# Antibody Fv variants against a Staphylococcus pyruvate dehydrogenase acetyltransferase

The target is the dihydrolipoyllysine-residue acetyltransferase component of the pyruvate dehydrogenase complex from Staphylococcus.

Target sequence, possibly a single domain: MEITMPKLGESVHEGTIEQWLVSVGDHIDEYEPLCEVITDKVTAEVPSTISGTITEILVEAGQTVAIDTIICKIETADEKTNETTEEIQAKVDEHTQKSTKKASATVEQTSNC

Starting Fv, numbered sequentially along each chain: VH: QVQLVESGGGVVQPGRSLRLSCAASGFTFSDYKMHWVRQAPGKGLEWVAVILKDGTMAYSVDSVKGRFTISRDNSKNTLFLQMNSLRAEDTAVYYCAKQFKPKGGPGYLDVWGQGTTVTVSS VL: QSVLTQPPSVSAAPGQKVTISCSGSSSNLRFEGVSWYQQLPGTAPKLLIYDNNKRPSGIPDRFSGSKSGTSTTLGITGLQTGDEADYYCGTFLFTRNSYVFGGGTKLTVL

Predicted starting complex, target first:
């Protein structure tokens, strides 16, 4: 999932990443702050809208970017199972697709297609 | 005591391979990103590579991409650097370093090994 | 490639103060946090300062750090002959998930 520079006020068109609070490989929960952003008017935290793992950071601290610029990417557990979903297209033989991986969640989703 | 010990350096001809090891102790190895940093004789420090905590992703300086592979075995608390197609400019002391990252800041290299020497010479 | 620029050398007499600068080479970069590493002759580097101005346990308070814009400074007061070393600044590049060092500064105590 792509996270963008949010609009921090009606007349704000850009923001500067003041500090990253995460880096690639970190886990983040929904509503936890990803970074601090500064405009010519305010400093604010940008919260994550999802839980997952940071996979990319696209803007360095100190750089100014326009609103809606992608600033980082987060991979959720559901994105991790994307391959499993795709393989089900060739299958409907769902019932024994049990394995050693992350347990139960994957099994309930794909085991029956 | 937190400790990193590198090994596997030596003298090799250009085009040959070496595998460096770094044995870690005194901390939970799997909780930290790990780095290789090198220093050519009489030169400054050059970052070489990093590997994430679980070993799933790694990044390296452009000059070694395609030739060097960083890896780790968390069950043995060991970091590796596989160096293929060695060149004279790879001659350096190679350091293993541990990254610590506080929540609100960049990571930094808080613990270093003593280094292992790689010499690439005809 | 060095993103960070340091003077190649500095010198001062014992007991005096010296500063070593570290500045970004990109006009839009503002470093979030810079660390300083000391390398005594013939030894491995050692962390000296982290997050611009913080000292690890065991580093004396005569070592200090400060930041202004894209530039940071290592300060050493009460200079001792044992402070003769190479000093490197370093920072993490988030977009490359990589670490970078300055070119290093040789400190000579006269």
């Amino acid at each position: 999932m792509e996270i963008t520079m949010p609009k921090l006020g009606e007349s704000v068109h850009e923001g500067t990443i003041e500090q990253w609070l995460v880096s690639v490989g970190d886990h983040i929960d929904e509503y936890e702050p990803l970074c601090e952003v500064i405009t010519d008017k305010v400093t604010a935290e940008v919260p994550s809208t999802i839980s997952g793992t940071i996979t990319e950071i696209l803007v360095e601290a100190g750089q100014t970017v326009a609103i809606d610029t992608i600033i980082c990417k987060i991979e959720t557990a559901d994105e991790k199972t994307n391959e499993t979903t795709e393989e089900i297209q060739a299958k409907v033989d769902e019932h024994t697709q049990k394995s050693t991986k992350k347990a139960s969640a994957t099994v309930e989703q794909t085991s029956n297609c | 005591q937190v400790q990193l010990v590198e090994s596997g350096g030596g003298v090799v001809q250009p085009g040959r391979s070496l595998r460096l090891s770094c044995a870690a102790s005194g901390f939970t190895f799997s909780d930290y990103k790990m780095h290789w940093v090198r220093q050519a004789p009489g030169k400054g420090l050059e970052w070489v590579a990093v590997i994430l905590k679980d070993g799933t992703m790694a990044y390296s300086v452009d000059s070694v991409k395609g030739r060097f592979t960083i890896s780790r075995d968390n069950s043995k608390n060991t970091l590796f650097l596989q160096m293929n197609s060695l060149r004279a400019e790879d001659t350096a002391v190679y350091y293993c370093a541990k990254q610590f990252k506080p929540k609100g800041g960049p990571g930094y290299l808080d613990v270093w090994g003593q280094g292992t020497t790689v010499t690439v010479s005809s | 490639q060095s993103v960070l620029t340091q003077p190649p050398s500095v010198s001062a007499a014992p007991g005096q103060k010296v500063t070593i600068s570290c500045s970004g080479s990109s006009s839009n970069l503002r470093f979030e946090g810079v660390s300083w590493y000391q390398q005594l002759p013939g030894t491995a580097p050692k962390l000296l300062i982290y997050d611009n101005n913080k000292r690890p346990s065991g580093i004396p308070d005569r070592f200090s750090g400060s930041k202004s814009g894209t530039s940071t400074t290592l300060g050493i007061t009460g200079l001792q002959t044992g402070d003769e070393a190479d000093y490197y600044c370093g920072t993490f590049l988030f977009t490359r998930n990589s670490y970078v060092f300055g070119g290093g500064t040789k400190l000579t105590v006269l």

All structures and changes in binding described here are computational predictions, not laboratory measurements.

## Round 1: light-chain F31Y

This edit adds a hydroxyl to light-chain F31 in CDR-L1. The starting design, which is the first reference, has no reliably predicted position on the target, so the contacts of F31 are unknown. The variant underperforms in silico and is dropped. Its own placement is also uncertain, leaving no structural explanation.

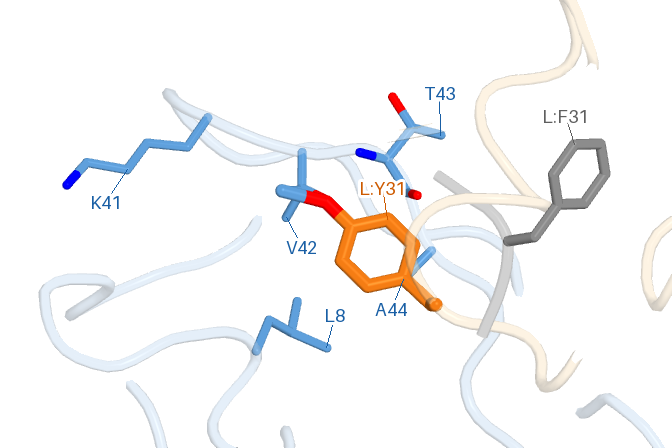
Light-chain F31Y near target L8, K41, V42, T43 and A44, with the old binder laid onto the new pose, the old side chain gray, the new one orange and target residues blue. Each close-up shows one of several predicted models, with close polar atoms joined by dashes; the text follows the consensus of the predictions, so the two can differ.

## Round 2: heavy-chain L52Q

In CDR-H2, hydrophobic heavy-chain L52, whose partners are unknown, becomes a polar glutamine. The reference outperforms this variant in silico and stays. The complex remains too uncertain to show whether the cost arises at the interface or within the antibody.

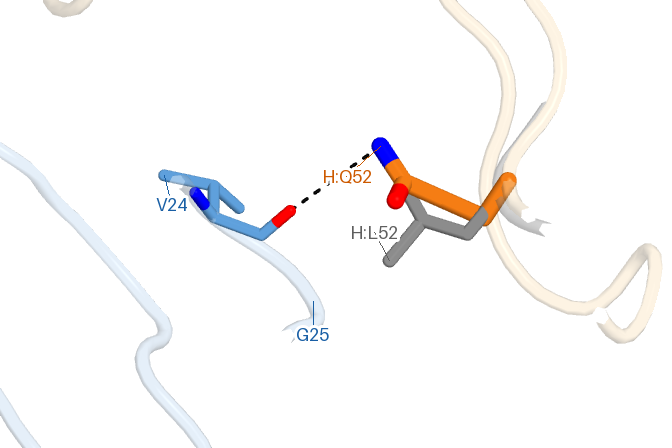
Heavy-chain L52Q with target V24 and G25.

## Round 3: light-chain L93N

Light-chain L93 in CDR-L3, also without assignable contacts, gives way to the small amide asparagine. In silico, the edit underperforms, and leucine is retained. No dependable binding mode emerges to explain why.

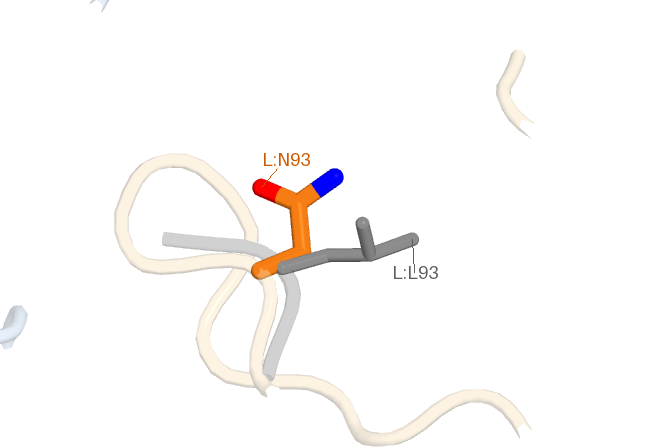
Light-chain L93N, with the old binder laid onto the new pose and no target residue near enough to draw.

## Round 4: light-chain L93K

The same light-chain leucine now becomes a long, positively charged lysine. This variant also underperforms in silico and is set aside, its position on the target unresolved. Since both polar replacements fare worse, leucine may provide useful hydrophobic packing, perhaps within the antibody itself.

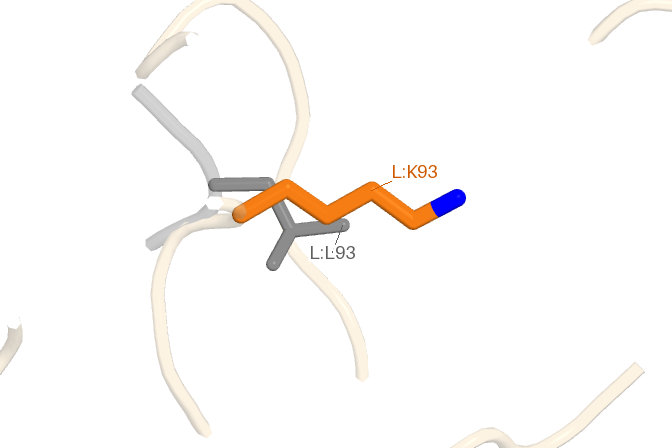
Light-chain L93K, with the old binder overlaid on the new pose and no target residue within drawing range.

## Round 5: light-chain R30H

Light-chain R30 in CDR-L1, with no established target partner, is exchanged for a shorter, mostly neutral histidine. The result underperforms the reference in silico, so arginine stays. Lost charge or reach could matter, but the modelled complex is too doubtful to tell.

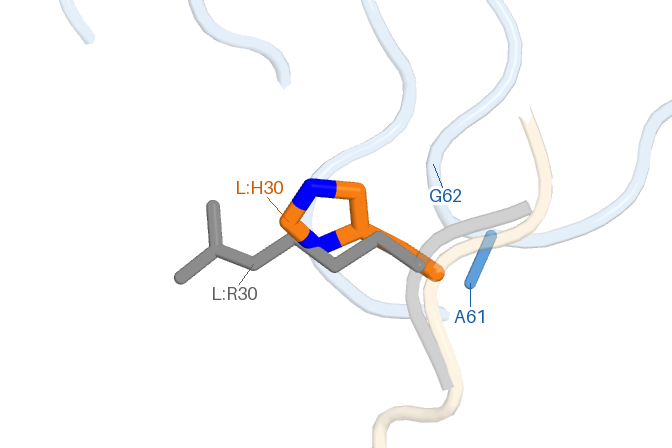
Light-chain R30H near target A61 and G62, with the old binder laid onto the new pose.

## Round 6: light-chain N28Q

This edit lengthens light-chain N28 in CDR-L1 by one methylene while keeping its amide. What the asparagine touches is unknown. Glutamine underperforms in silico and is not kept, and there are no trustworthy contacts to account for the difference.

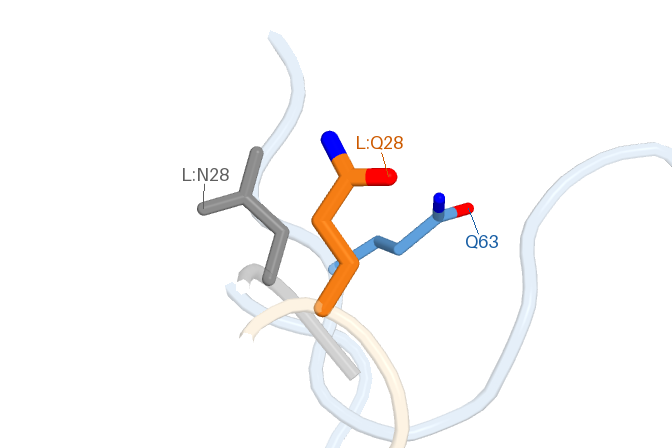
Light-chain N28Q beside target Q63.

## Round 7: light-chain F92D

Light-chain F92 in CDR-L3, its contacts likewise undefined, trades an aromatic ring for a short carboxylate. The starting design outperforms the variant in silico and remains the reference. Docking is still uncertain, although losing a large nonpolar surface and adding negative charge against an acidic target are both plausible costs.

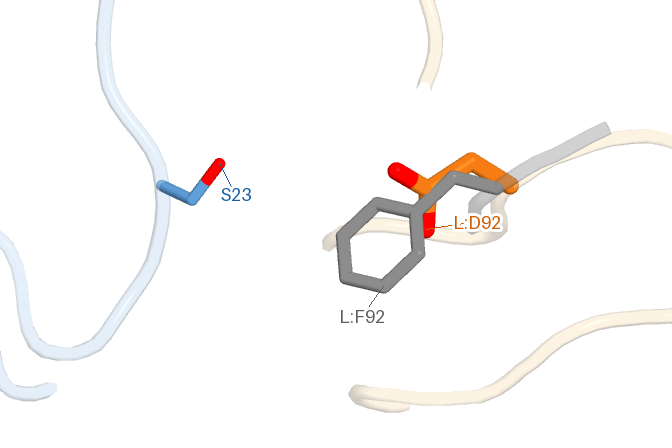
Light-chain F92D beside target S23.

## Round 8: light-chain E32L

In CDR-L1, negatively charged light-chain E32, which cannot be placed against the target, becomes a neutral, hydrophobic leucine. The variant outperforms the starting design in silico and becomes the reference.

The predicted complex is now defined well enough to read, with light-chain L32 grazing target E60 and A61. Such slight contact suggests that the gain comes largely from removing the charge, since a glutamate here would be expected to repel target E60.

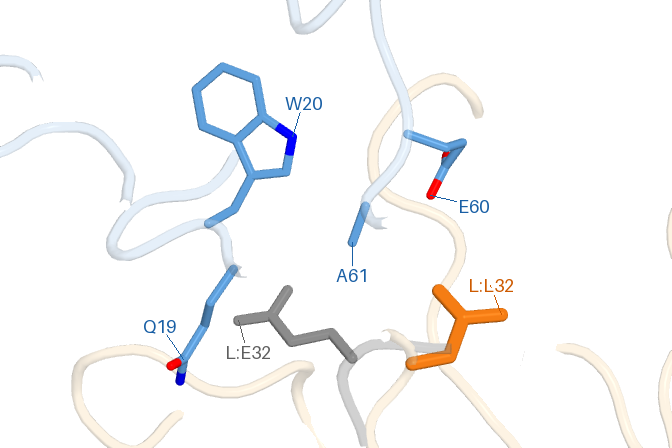
Light-chain E32L with target Q19, W20, E60 and A61.

## Round 9: light-chain F94I and R96T

Two CDR-L3 residues change together. Light-chain F94 rests against target W20, S23 and I57 and hydrogen-bonds through its backbone to target E60, while light-chain R96 only brushes E60. The pair performs about level with the reference in silico and is not carried forward.

Light-chain I94 keeps the same partners and backbone bond and also leans on target E60, which light-chain T96 still skims. A branched aliphatic side chain seems able to cover this patch much as the ring does, though opposing effects of the two edits could cancel.

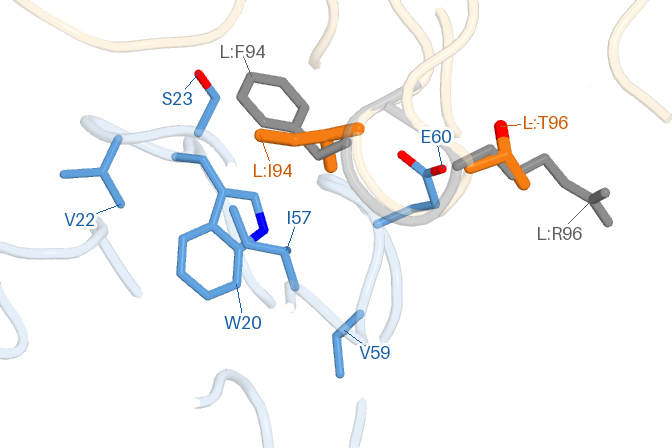
Light-chain F94I and R96T with target W20, V22, S23, I57, V59 and E60.

## Round 10: heavy-chain G104H and light-chain N28G

Heavy-chain G104 in CDR-H3, whose backbone hydrogen-bonds to target Q19, becomes histidine. Light-chain N28, in faint contact with target A61, G62 and Q63, becomes glycine. In silico the result is essentially unchanged, and neither edit is kept.

The Fv shifts, heavy-chain H104 lies against target L21 in place of the bond to Q19, and light-chain G28 retains only a slight touch on target A61. New packing may offset the lost interactions, but the separate effects are unknown.

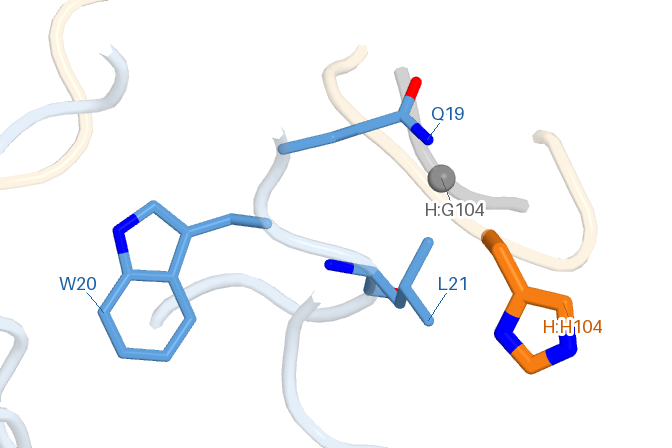
Heavy-chain G104H with target Q19, W20 and L21.

## Round 11: light-chain F92Y

Light-chain F92, now at the fringe of target S23 and E60, gains a hydroxyl. The variant roughly ties with the reference in silico, so phenylalanine stays.

In an altered pose, the tyrosine skims only target S23. Together with the aspartate in round 7, tested on a different background, this suggests that keeping the ring matters more than whether it carries a hydroxyl.

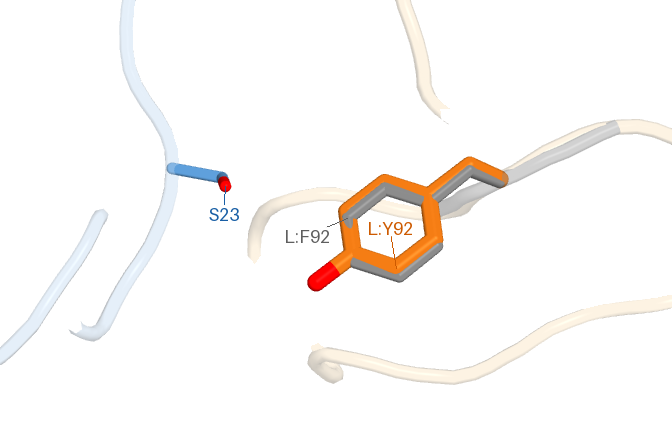
Light-chain F92Y near target S23, with the old binder laid onto the new pose.

## Round 12: light-chain L32Y

A bulkier, aromatic tyrosine replaces light-chain L32, which just reaches target E60 and A61. Tyrosine underperforms leucine in silico and is discarded.

The ring settles against target Q19 as the antibody moves. It may be too large for the space leucine occupies, gaining closer contact at the expense of the overall fit. Being uncharged is apparently not all this position needs.

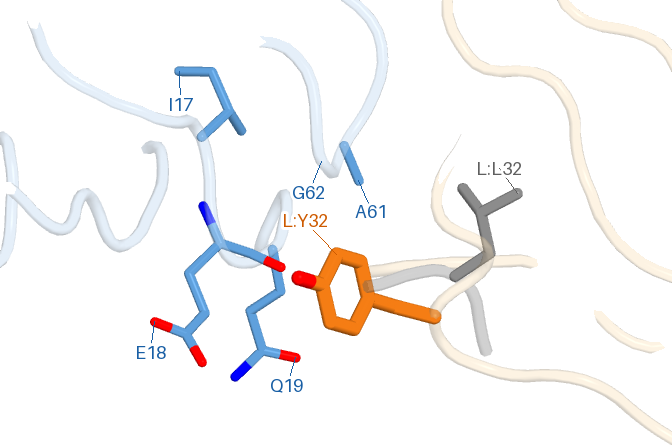
Light-chain L32Y near target I17, E18, Q19, A61 and G62, with the old binder overlaid on the new pose.

## Round 13: heavy-chain K33N

Heavy-chain K33 in CDR-H1 hydrogen-bonds to target S23 and to the backbone of target V24. The edit substitutes a shorter, neutral asparagine. This design outperforms the reference in silico and replaces it, carrying light-chain E32L along.

Heavy-chain N33 has no persistent contact with the target, but the pose adjusts and heavy-chain K101 in CDR-H3 picks up a hydrogen bond to target S23. The two lysines may have been competing for the same region. A residue can form hydrogen bonds and still hold a binder in a less favorable position.

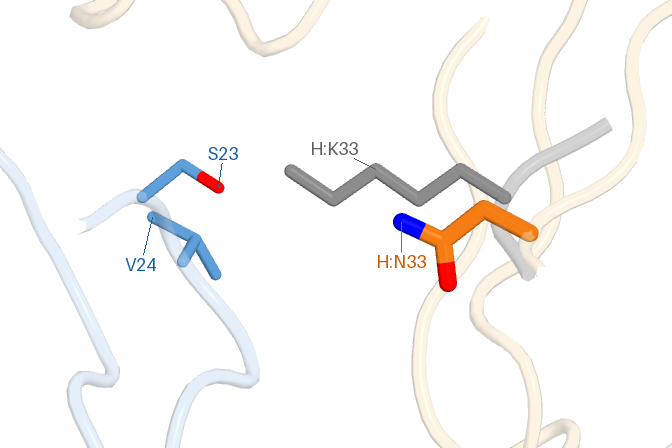
Heavy-chain K33N with target S23 and V24.

## Round 14: heavy-chain P106I

Heavy-chain P106 in CDR-H3 makes no lasting target contact, and isoleucine removes its ring constraint on the backbone. In silico, the variant underperforms, leaving the reference as it is.

The isoleucine grazes target W20, but the Fv shifts and loses both the hydrogen bond from heavy-chain K101 to target S23 and the one between the backbones of heavy-chain G104 and target V22. Proline probably contributes by shaping the loop.

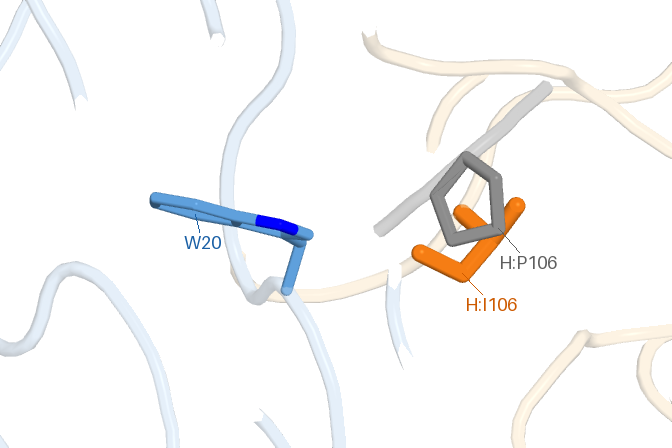
Heavy-chain P106I beside target W20.

## Round 15: heavy-chain G104V

Heavy-chain G104, whose backbone in the current reference bonds to that of target V22, becomes a beta-branched valine. The reference outperforms this variant in silico, and glycine remains.

Valine only brushes target Q19 and L21 in a displaced pose. The backbone bond disappears, as does the bond from heavy-chain K101 to target S23. Because histidine was tolerated in round 10, albeit with a second edit and an earlier reference, the problem may be branching next to the backbone more than size.

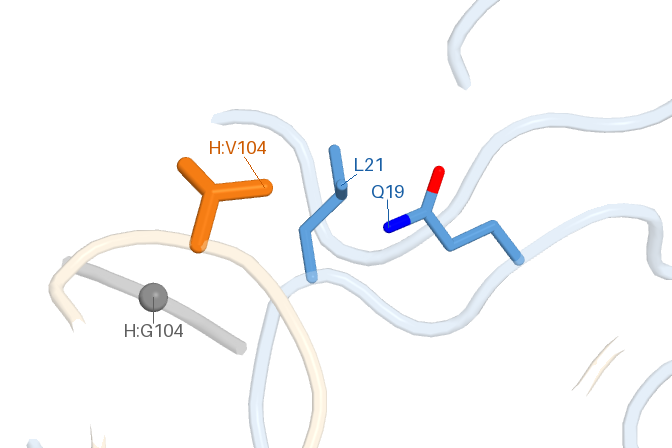
Heavy-chain G104V with target Q19 and L21.

## Round 16: heavy-chain G107P

Flexible heavy-chain G107 in CDR-H3, which has no consistent target partner, becomes a rigid proline. The edit outperforms the reference in silico and joins light-chain E32L and heavy-chain K33N in the new reference.

Proline does not engage the target either. As the pose changes, heavy-chain K101 gains a hydrogen bond to the target L21 backbone and lies along target V22, giving up its bond to target S23 and its salt bridge to target D26. The backbone bond between heavy-chain G104 and target V22 also goes. Proline may favor a loop shape that seats the lysine better, and the bonds lost in rounds 14 and 15 appear to be replaceable.

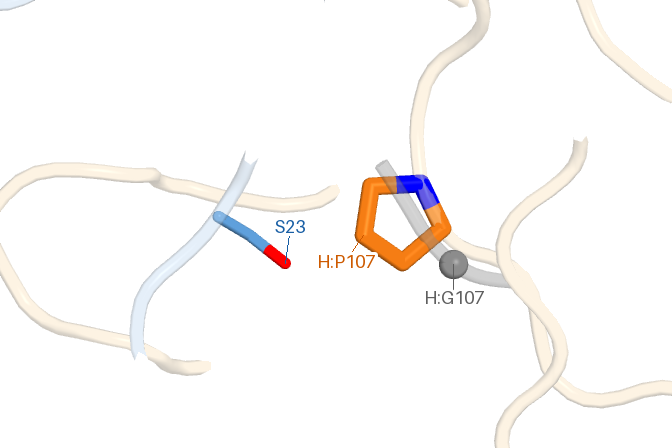
Heavy-chain G107P with target S23.

## Round 17: light-chain F31Y and G33A

In CDR-L1, light-chain F31, which sits against target E18, A61 and G62, gains a hydroxyl. Light-chain G33, with no sustained target contact, gains a methyl group. Together the edits outperform the reference in silico, and both are kept.

The pose moves again. Light-chain Y31 keeps the earlier partners and extends to target T16, light-chain N28 closes in on target G62, and light-chain A33 still lacks a stable partner. Tyrosine may broaden the contact while alanine steadies the loop, but neither can be credited alone. F31Y by itself underperforms in round 1, so the difference may lie in G33A or in the edits accumulated since.

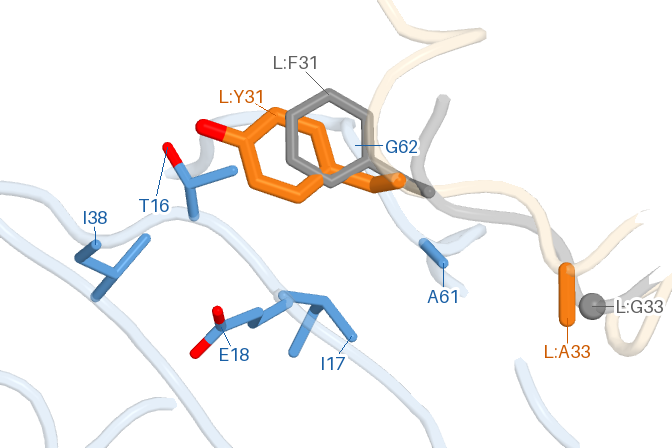
Light-chain F31Y and G33A with target T16, I17, E18, I38, A61 and G62.

## The resulting design

The best design combines light-chain F31Y, E32L and G33A with heavy-chain K33N and G107P. It outperforms the start in silico by a wide margin, and its interface is confidently predicted.

Final sequence: VH: QVQLVESGGGVVQPGRSLRLSCAASGFTFSDYNMHWVRQAPGKGLEWVAVILKDGTMAYSVDSVKGRFTISRDNSKNTLFLQMNSLRAEDTAVYYCAKQFKPKGGPPYLDVWGQGTTVTVSS VL: QSVLTQPPSVSAAPGQKVTISCSGSSSNLRYLAVSWYQQLPGTAPKLLIYDNNKRPSGIPDRFSGSKSGTSTTLGITGLQTGDEADYYCGTFLFTRNSYVFGGGTKLTVL

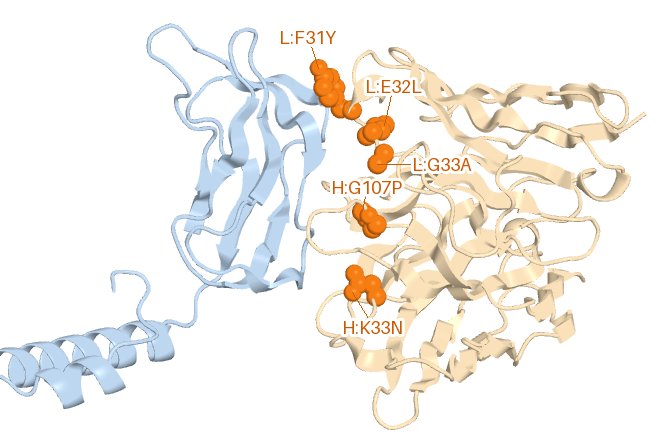
The whole final complex, with the target pale blue, the binder pale orange and side chains that differ from the start as orange spheres.

## What this target wants from a binder

The predictions favor a binder that covers target W20 to V24 and I57 to G62, largely with its light chain. Light-chain F94 nestles against target W20, V22, S23 and I57, and a sizeable hydrophobic side chain appears to suit that position. Light-chain T95 runs along target I57 to E60, its small polar side chain hydrogen-bonding to E60, as do the backbones of both light-chain residues. Aromatic rings fit at light-chain 31, over target T16, E18, A61 and G62, and at light-chain 92, against target S23. The short amide of light-chain N28 meets target G62.

On the heavy chain, nonpolar M57 in CDR-H2 covers target V24. Heavy-chain K101 supplies both length and positive charge: in the final model it lies against target V22, bonds to the target L21 backbone and again forms a salt bridge with target D26.

Positions with little direct contact matter too. The predictions favor a medium-sized neutral residue at light-chain 32, asparagine over lysine at heavy-chain 33, and prolines at heavy-chain 106 and 107. They disfavor glutamate or tyrosine at light-chain 32 and valine at heavy-chain 104. On the weaker evidence of uncertain poses, they also disfavor aspartate at light-chain 92 and polar replacements for the leucines at light-chain 93 and heavy-chain 52.